Reworking a minibinder against a Vibrionaceae STAS domain protein

The starting design is an 88-residue minibinder that rests two helices and part of a sheet against its target, a STAS domain-containing protein from Vibrionaceae.

Starting design: MEELKKLQIKAVEKVEPNVKKLEATVTDEENFFVVEVKVTFKDGTTKTYWIGWTKDENGNPLPLVVVVAESYEEAVKDLKEWYELFFQ

Target, possibly one domain of the full protein: MSVNLTAGSEQHYHLSGRLDRDTVPAFWRQRHQWIPTDNALTLDLSALSRVDSAGMAMLLHLDRTLRHQGQQVRYQGMPEQLKLLLTLSNLDTFFDDAEHQQGV

Computed backbone of the complex, before any changes:
């Protein structure tokens, strides 16, 4: 079971693998090694194979960390599992999905 | 407490079609709430959600960590673990 962040095209990063209770603690503890330093970046979530509420929590805190550091982040490719969790948590408008920039 | 129930009921309504009845119960833990939402569908089947919420210093819901779990015990465990991981 693994999770990884990889660089794609310019300022575009892919989060892949399982983002769940089994992978999140170790991945988050190593965050200084993988968090991008770009002033503006896109985080593509389409390669996540599994997301649970631990994964959702990590993404929320990642978003806060990036914004606190003055970085602009956009999200795309949000998995249905994550959308469901966000809706149940009343956070369904928290992340900006590039596929639906003008959705509502 | 009634406001949290209403909030959570509305959230579940967004994700579940064909609902006949929704019942919410809030358990007030020292540092968090656990909201149980029982869904009764029109066909008589049921589903239950457990959503955990952190509290602010005044005891109000503050979603610093929000957990969606498959049991009450899992919600409590996850809230404690994720709060410690992301906060101290």
């Amino acid at each position: 079971m693994s999770v990884n962040l990889t660089a794609g095209s310019e300022q575009h990063y892919h989060l892949s693998g399982r983002l769940d209770r089994d992978t999140v603690p170790a991945f988050w503890r190593q965050r200084h090694q993988w968090i991008p330093t770009d002033n503006a970046l896109t985080l593509d979530l389409s390669a996540l194979s599994r997301v649970d509420s631990a994964g959702m929590a990590m993404l929320l805190h990642l978003d806060r960390t990036l914004r606190h550091q003055g970085q602009q982040v956009r999200y795309q490719g949000m998995p249905e599992q994550l959308k469901l969790l966000l809706t149940l948590s009343n956070l369904d408008t928290f992340f900006d999905d590039a596929e639906h920039q003008q959705g509502v | 407490m009634e406001e949290l129930k209403k909030l959570q009921i509305k959230a579940v309504e967004k994700v579940e079609p064909n609902v006949k009845k929704l019942e919410a119960t809030v358990t007030d833990e020292e540092n968090f709430f656990v909201v149980e939402v029982k869904v009764t569908f029109k066909d008589g089947t049921t589903k239950t959600y457990w959503i955990g919420w952190t509290k602010d210093e005044n005891g109000n819901p503050l979603p610093l960590v929000v957990v969606v779990a498959e049991s009450y015990e899992e919600a409590v465990k996850d809230l404690k673990e994720w709060y410690e991981l992301f906060f101290q």

Every structure and every effect on binding described here is computed, not measured.

The binder's first helix lies along target residues L84, T87, L88 and N90, with binder K14 forming a salt bridge to target D92. In the sheet, binder Y49 also meets target L88, while binder V68 touches target L85 and L88 and makes a backbone hydrogen bond to target S53. The second helix sets binder E74, D78 and W82 around target R21, binder L85 against target P25, W28 and R29, and binder F86 among target W28, A57, M58 and H61. Each mutant is made from, and compared with, the best design so far, called the parent.

1. Is F86W a gain or a loss for predicted binding? Prediction: Seemingly a loss. On the binder's second helix, tryptophan keeps the phenylalanine's partners, target W28, A57, M58 and H61, and adds target V24. However, binder L85 loses target R29, so the larger ring may disturb the neighbouring packing. The starting design remains the parent.

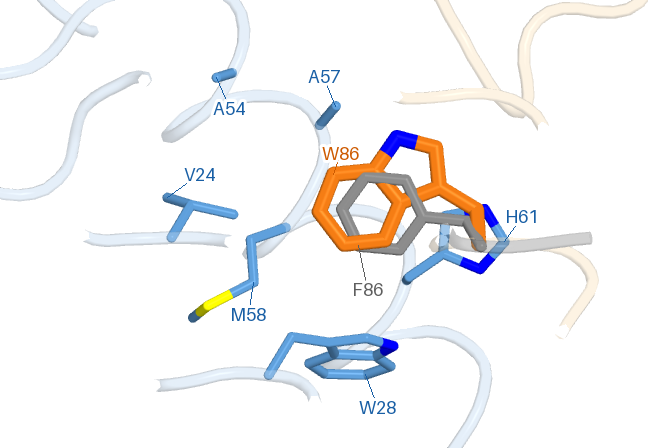
F86W among target V24, W28, A57, M58 and H61, with the old side chain gray, the new one orange and the target's residues blue. In every panel, a dashed line is a polar contact in that particular model; the description keeps to bonds found in a majority of the models.

2. True or false: would A11S cost the binder some of its predicted binding? Prediction: False; binding is expected to hold about level. This first-helix position still rests on target L88, and the new hydroxyl hydrogen-bonds to target N90. Binder L64 also picks up target F94. The hydrogen bond may only repay the cost of taking the hydroxyl out of water. A11 stays.

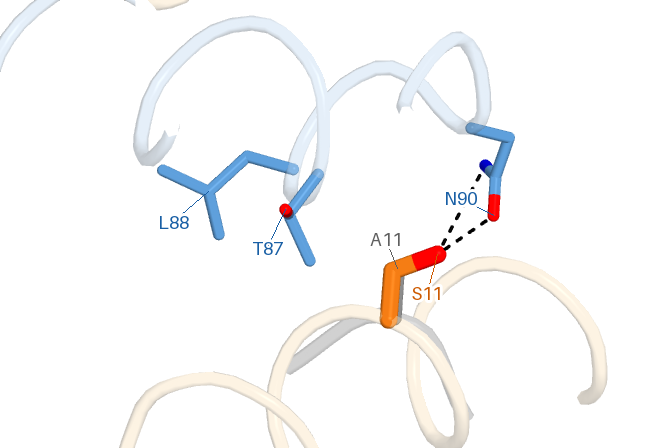
A11S beside target T87, L88 and N90.

3. Should I expect D78E with L85S to boost binding? Prediction: No, expect a steep decline. In the parent's second helix, D78 pairs with target R21 and L85 covers target P25, W28 and R29. The mutant cannot be placed reliably on the target, so its contacts are unknown. Losing leucine's nonpolar surface is a plausible cause, but neither replacement is tested alone, and neither is kept.

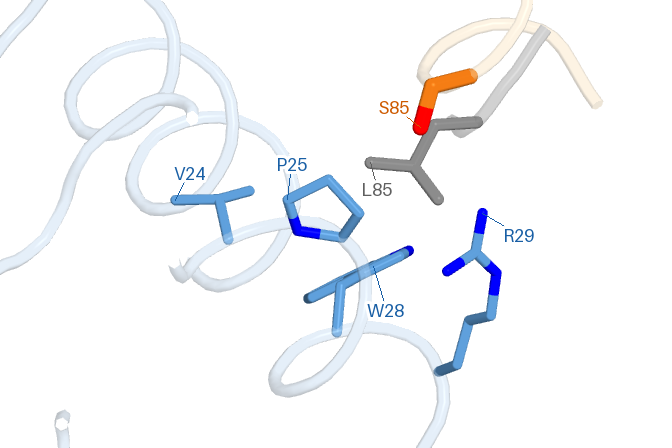
L85S, laid onto the parent's pose, near target V24, P25, W28 and R29.

4. Do L7M and P63D add up to a gain or a loss in modelled binding? Prediction: Seemingly a gain. Methionine in the first helix lies against target N90, as leucine does. In a binder loop, aspartate just grazes target L91, where proline has no lasting contact. These small differences do not explain the gain or show which replacement supplies it. Both enter the new parent.

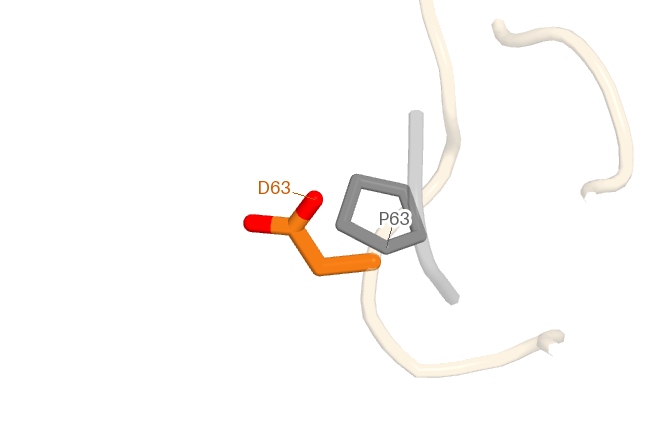
P63D, with no target residue near enough to be drawn.

5. True or false: would W82L weaken predicted binding? Prediction: False; the model has it gaining. Tryptophan on the second helix touches target R21 and A54, whereas leucine keeps only A54, and binder V67 now settles against target S53. A smaller nonpolar side chain may let the nearby strand sit more snugly. W82L is carried forward.

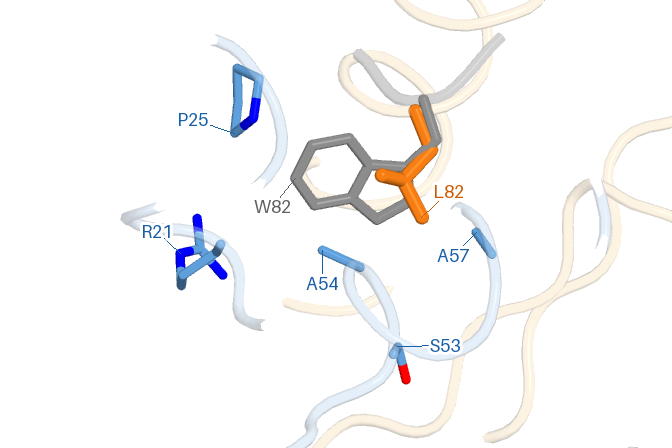
W82L with target R21, P25, S53, A54 and A57.

6. Should I expect W53Y to strengthen binding? Prediction: No, expect little change. On the binder's third strand, tryptophan leans on target S89, while tyrosine instead hydrogen-bonds to target N90. Packing and polar contact seem to be a roughly even trade here. The parent keeps W53.

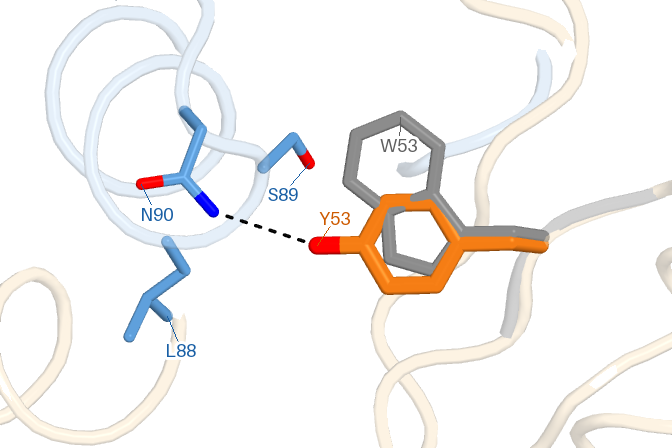
W53Y next to target L88, S89 and N90.

7. Would you call F86L a gain or a loss for computed binding? Prediction: Seemingly a large loss. Leucine still reaches target W28, A57 and H61 but no longer M58, and binder L85 adds target V24. Since tryptophan also does worse, this hollow probably suits the size and flat aromatic face of phenylalanine. F86 stays.

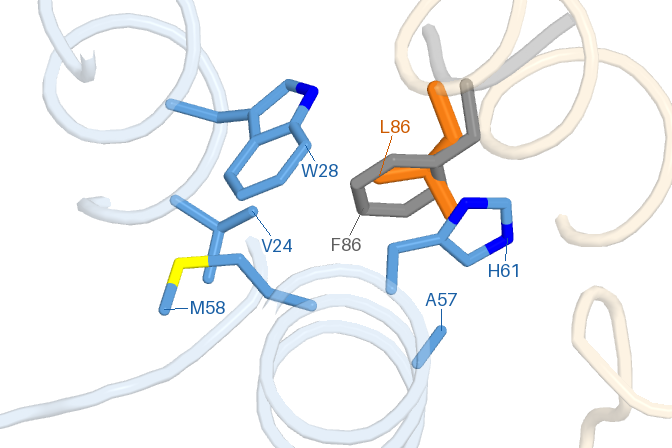
F86L among target V24, W28, A57, M58 and H61.

8. True or false: would A11G with Y49L cost some predicted binding? Prediction: True, binding is expected to fall. Both binder positions press on target L88 in the parent. Leucine on the third strand keeps that contact, but glycine only brushes target T87 and L88. Thinner cover over L88, or glycine's tendency to loosen a helix, could be responsible. Neither replacement is kept.

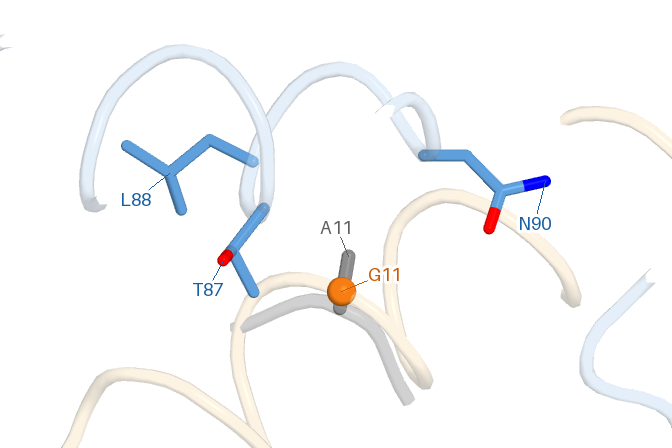
A11G beside target T87, L88 and N90.

9. Is M7E expected to boost binding? Prediction: No, expect about the same. Methionine on the first helix lies against target N90, and glutamate hardly reaches it. That suggests the contact with this target loop contributes little. The parent retains M7.

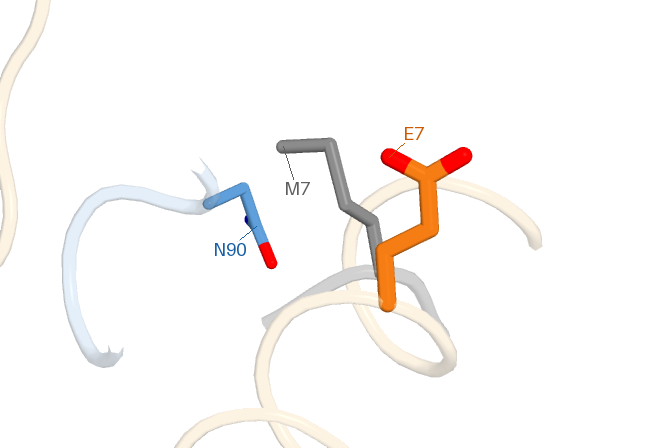
M7E near target N90.

10. Is M7Q with E84K a gain or a loss for predicted binding? Prediction: Seemingly neither; a wash. Glutamine preserves methionine's contact with target N90. Binder position 84, on the second helix, has no settled target partner with either charge, which may be why the reversal is tolerated. The parent is unchanged.

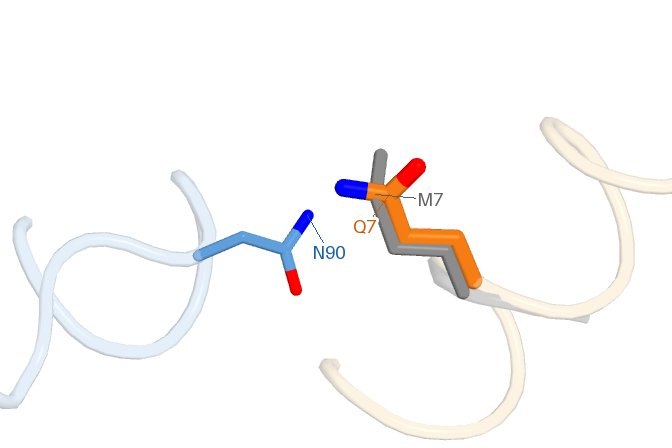
M7Q near target N90.

11. True or false: would L64F with L85K reduce modelled binding? Prediction: True, and by a wide margin. In the parent, loop residue L64 touches target L60, H61, R64 and F94 and makes a backbone hydrogen bond to H61; phenylalanine retains only R64. Lysine at binder position 85 keeps target P25 but loses W28 and R29. Two patches erode together, so either could account for the drop. Both leucines stay.

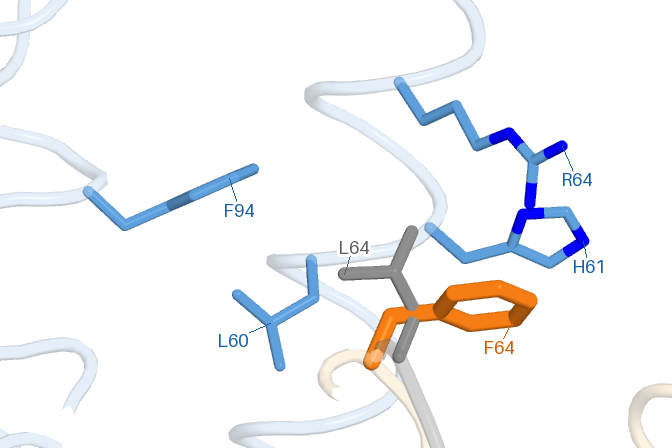
L64F with target L60, H61, R64 and F94.

12. Should I expect a boost from V68Y with F86I? Prediction: No, expect binding to decline sharply. No dependable bound arrangement emerges for this mutant. Tyrosine might crowd the place where the fourth strand meets target S53, L85 and L88, and branched isoleucine might fit poorly between target W28 and H61. Their effects cannot be separated, and both are dropped.

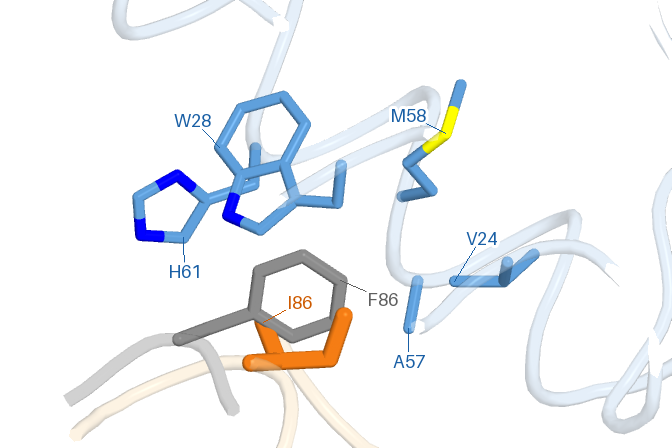
F86I with target V24, W28, A57, M58 and H61.

13. Are N31G and V65I together a gain or a loss for computed binding? Prediction: Seemingly a gain. Binder loop position 31 has no stable target contact before or after. On the fourth strand, valine skims target H61 and isoleucine skims A57 as well, while binder D63 now rests against target L91. Slightly closer seating may help, though an indirect effect of glycine is also possible. This mutant becomes the parent.

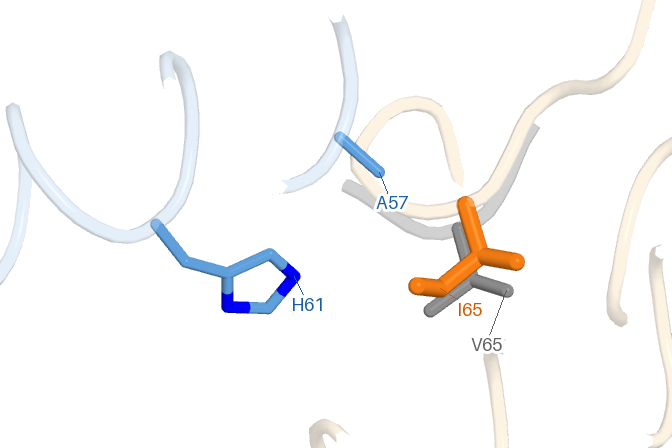
V65I beside target A57 and H61.

14. True or false: would A11M with L85Y give up some predicted binding? Prediction: True, a great deal of it. Methionine extends alanine's contact with target L88 to T87 and N90. Tyrosine holds target P25 but loses W28 and R29, and binder L64 stops packing against target L60, H61 and R64. Extra bulk at either position may shift the binder on its target. Neither replacement is kept.

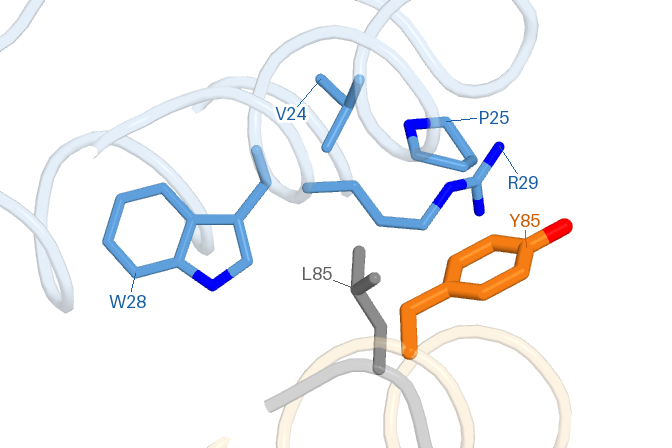
L85Y near target V24, P25, W28 and R29.

15. Should I expect I9K to improve binding? Prediction: No, expect a decline. Neither side chain at this first-helix position steadily touches the target, yet binder L64 loses its packing with target L60 and H61 and its backbone hydrogen bond to H61. The effect looks indirect, perhaps arising within the binder's own fold, but the contacts do not show how. I9 stays.

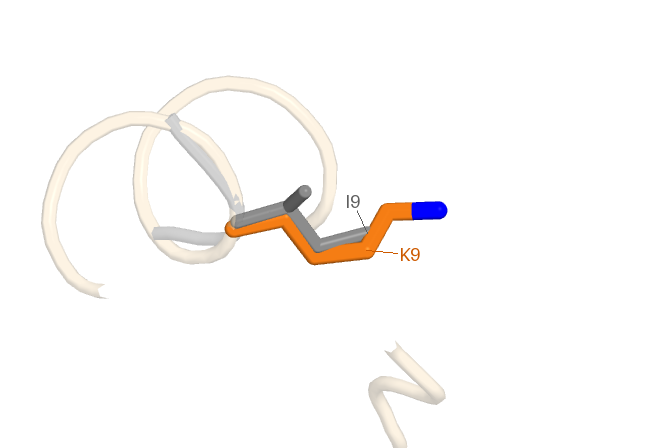
I9K, with no target residue close enough to appear.

16. Would you judge A11M with V66L a gain or a loss for modelled binding? Prediction: Seemingly a heavy loss. Methionine keeps target L88 and adds N90, while leucine on the fourth strand keeps target S89 and adds M56. The added contacts do not explain the result, though crowding might. Both mutants containing A11M fare badly, which casts suspicion on it without isolating it. The parent stands.

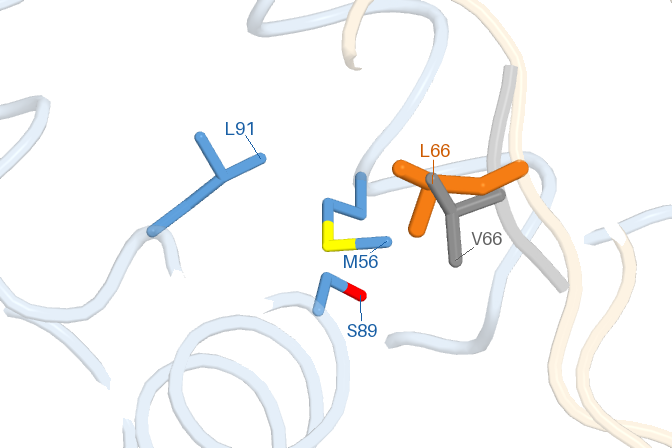
V66L among target M56, S89 and L91.

17. True or false: would Y49I with F86L lower predicted binding? Prediction: True, and severely. Isoleucine only grazes target L88, which tyrosine covers. Leucine keeps all of phenylalanine's partners and adds a backbone hydrogen bond to target H61. Binder W53 gains target N90 and binder L85 gains target V24, but binder L64 loses its hold on target L60 and H61. F86L alone already does badly, and target M58 is retained this time, so the missing ring seems a better explanation than any single contact. Both replacements are discarded.

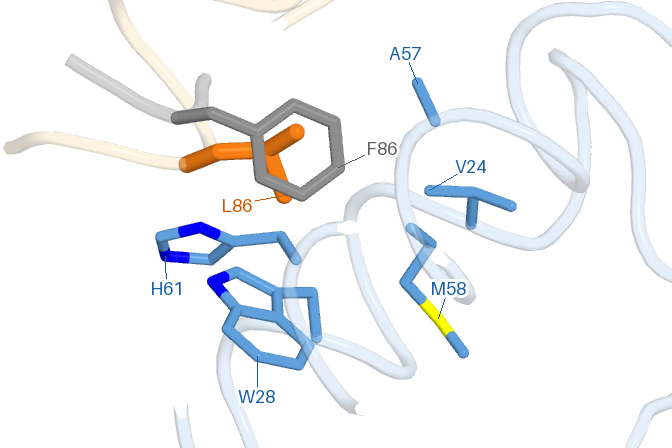
F86L with target V24, W28, A57, M58 and H61.

18. Should I expect M7E with F86A to boost binding? Prediction: No, expect a large decline. Glutamate again scarcely reaches target N90, and alanine has no lasting contact in the hollow that F86 fills. Binder Q8 gains a hydrogen bond to target N90 and binder L82 meets target A57, while binder D63 and L85 lose target L91 and R29, respectively. Because M7E alone changes little in an earlier parent, F86A is the likely cause. Neither is kept.

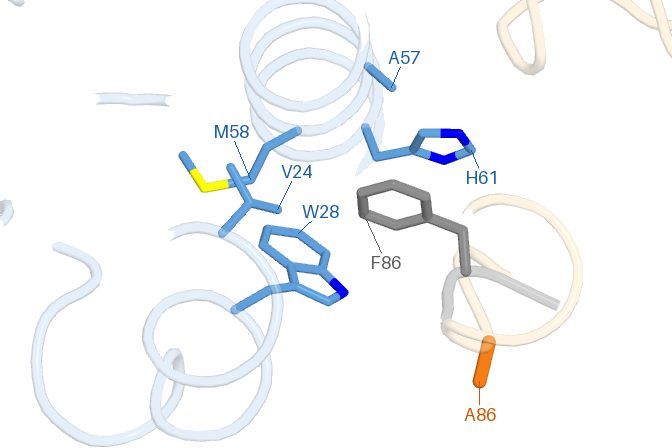
F86A near target V24, W28, A57, M58 and H61.

19. Is I65G with V67T a gain or a loss for predicted binding? Prediction: Seemingly neither. On the fourth strand, glycine gives up light contacts with target A57 and H61, and threonine turns packing against target S53 into a hydrogen bond. Binder D63 trades target L91 for a salt bridge with target R64, binder L82 gains target A57, and binder L64 loses its backbone hydrogen bond to target H61. These shifts may cancel out, and the parent is retained.

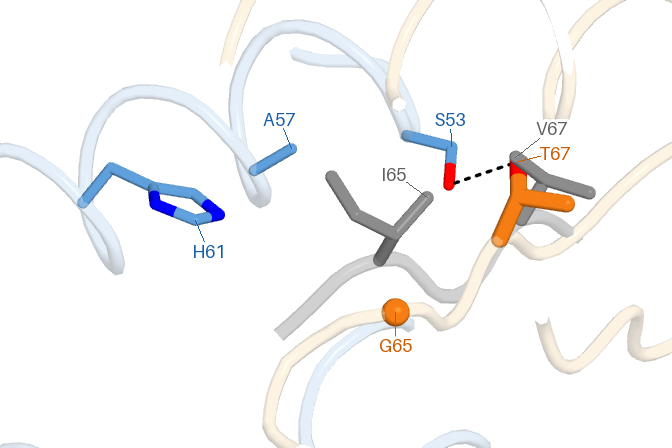
V67T and I65G beside target S53, A57 and H61.

The best design overall is mutant 13, which carries L7M, N31G, P63D, V65I and W82L. It is predicted to bind far better than the starting design, and its interface is modelled with confidence.

Final design: MEELKKMQIKAVEKVEPNVKKLEATVTDEEGFFVVEVKVTFKDGTTKTYWIGWTKDENGNPLDLIVVVAESYEEAVKDLKELYELFFQ

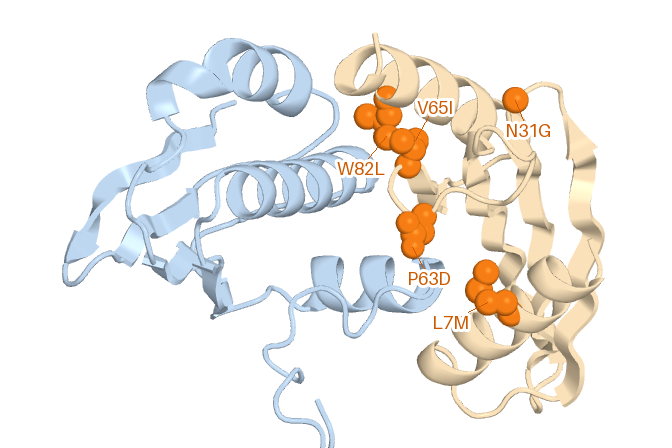
The whole final complex, with the target pale blue, the binder pale orange and the side chains that differ from the start as orange spheres.

What does this target want from a binder? Most clearly, the predictions favor phenylalanine at binder position 86, among target W28, A57, M58 and H61; tryptophan does worse and leucine far worse. At binder position 82, against target A54, they prefer leucine to tryptophan. They also favor keeping binder L85 over target P25, W28 and R29, and binder L64 against target L60, H61 and R64, although those leucines are only replaced alongside other residues.

Around target L88, the favored design keeps a small A11, an aromatic Y49 and compact V15 and V68, the last also hydrogen-bonding through the backbone to target S53. Binder K14 and D78 supply salt bridges to target D92 and R21, though their separate worth is untested. Binder position 7 accepts polar side chains, position 11 accepts serine and position 53 accepts tyrosine.

The predictions argue against shrinking F86 or putting lysine at binder position 9, even though it lies off the interface, and more tentatively against adding bulk at binder positions 11, 66 and 68. Preserving the fit of the nonpolar patches appears to count for more than adding hydrogen bonds or extra contacts.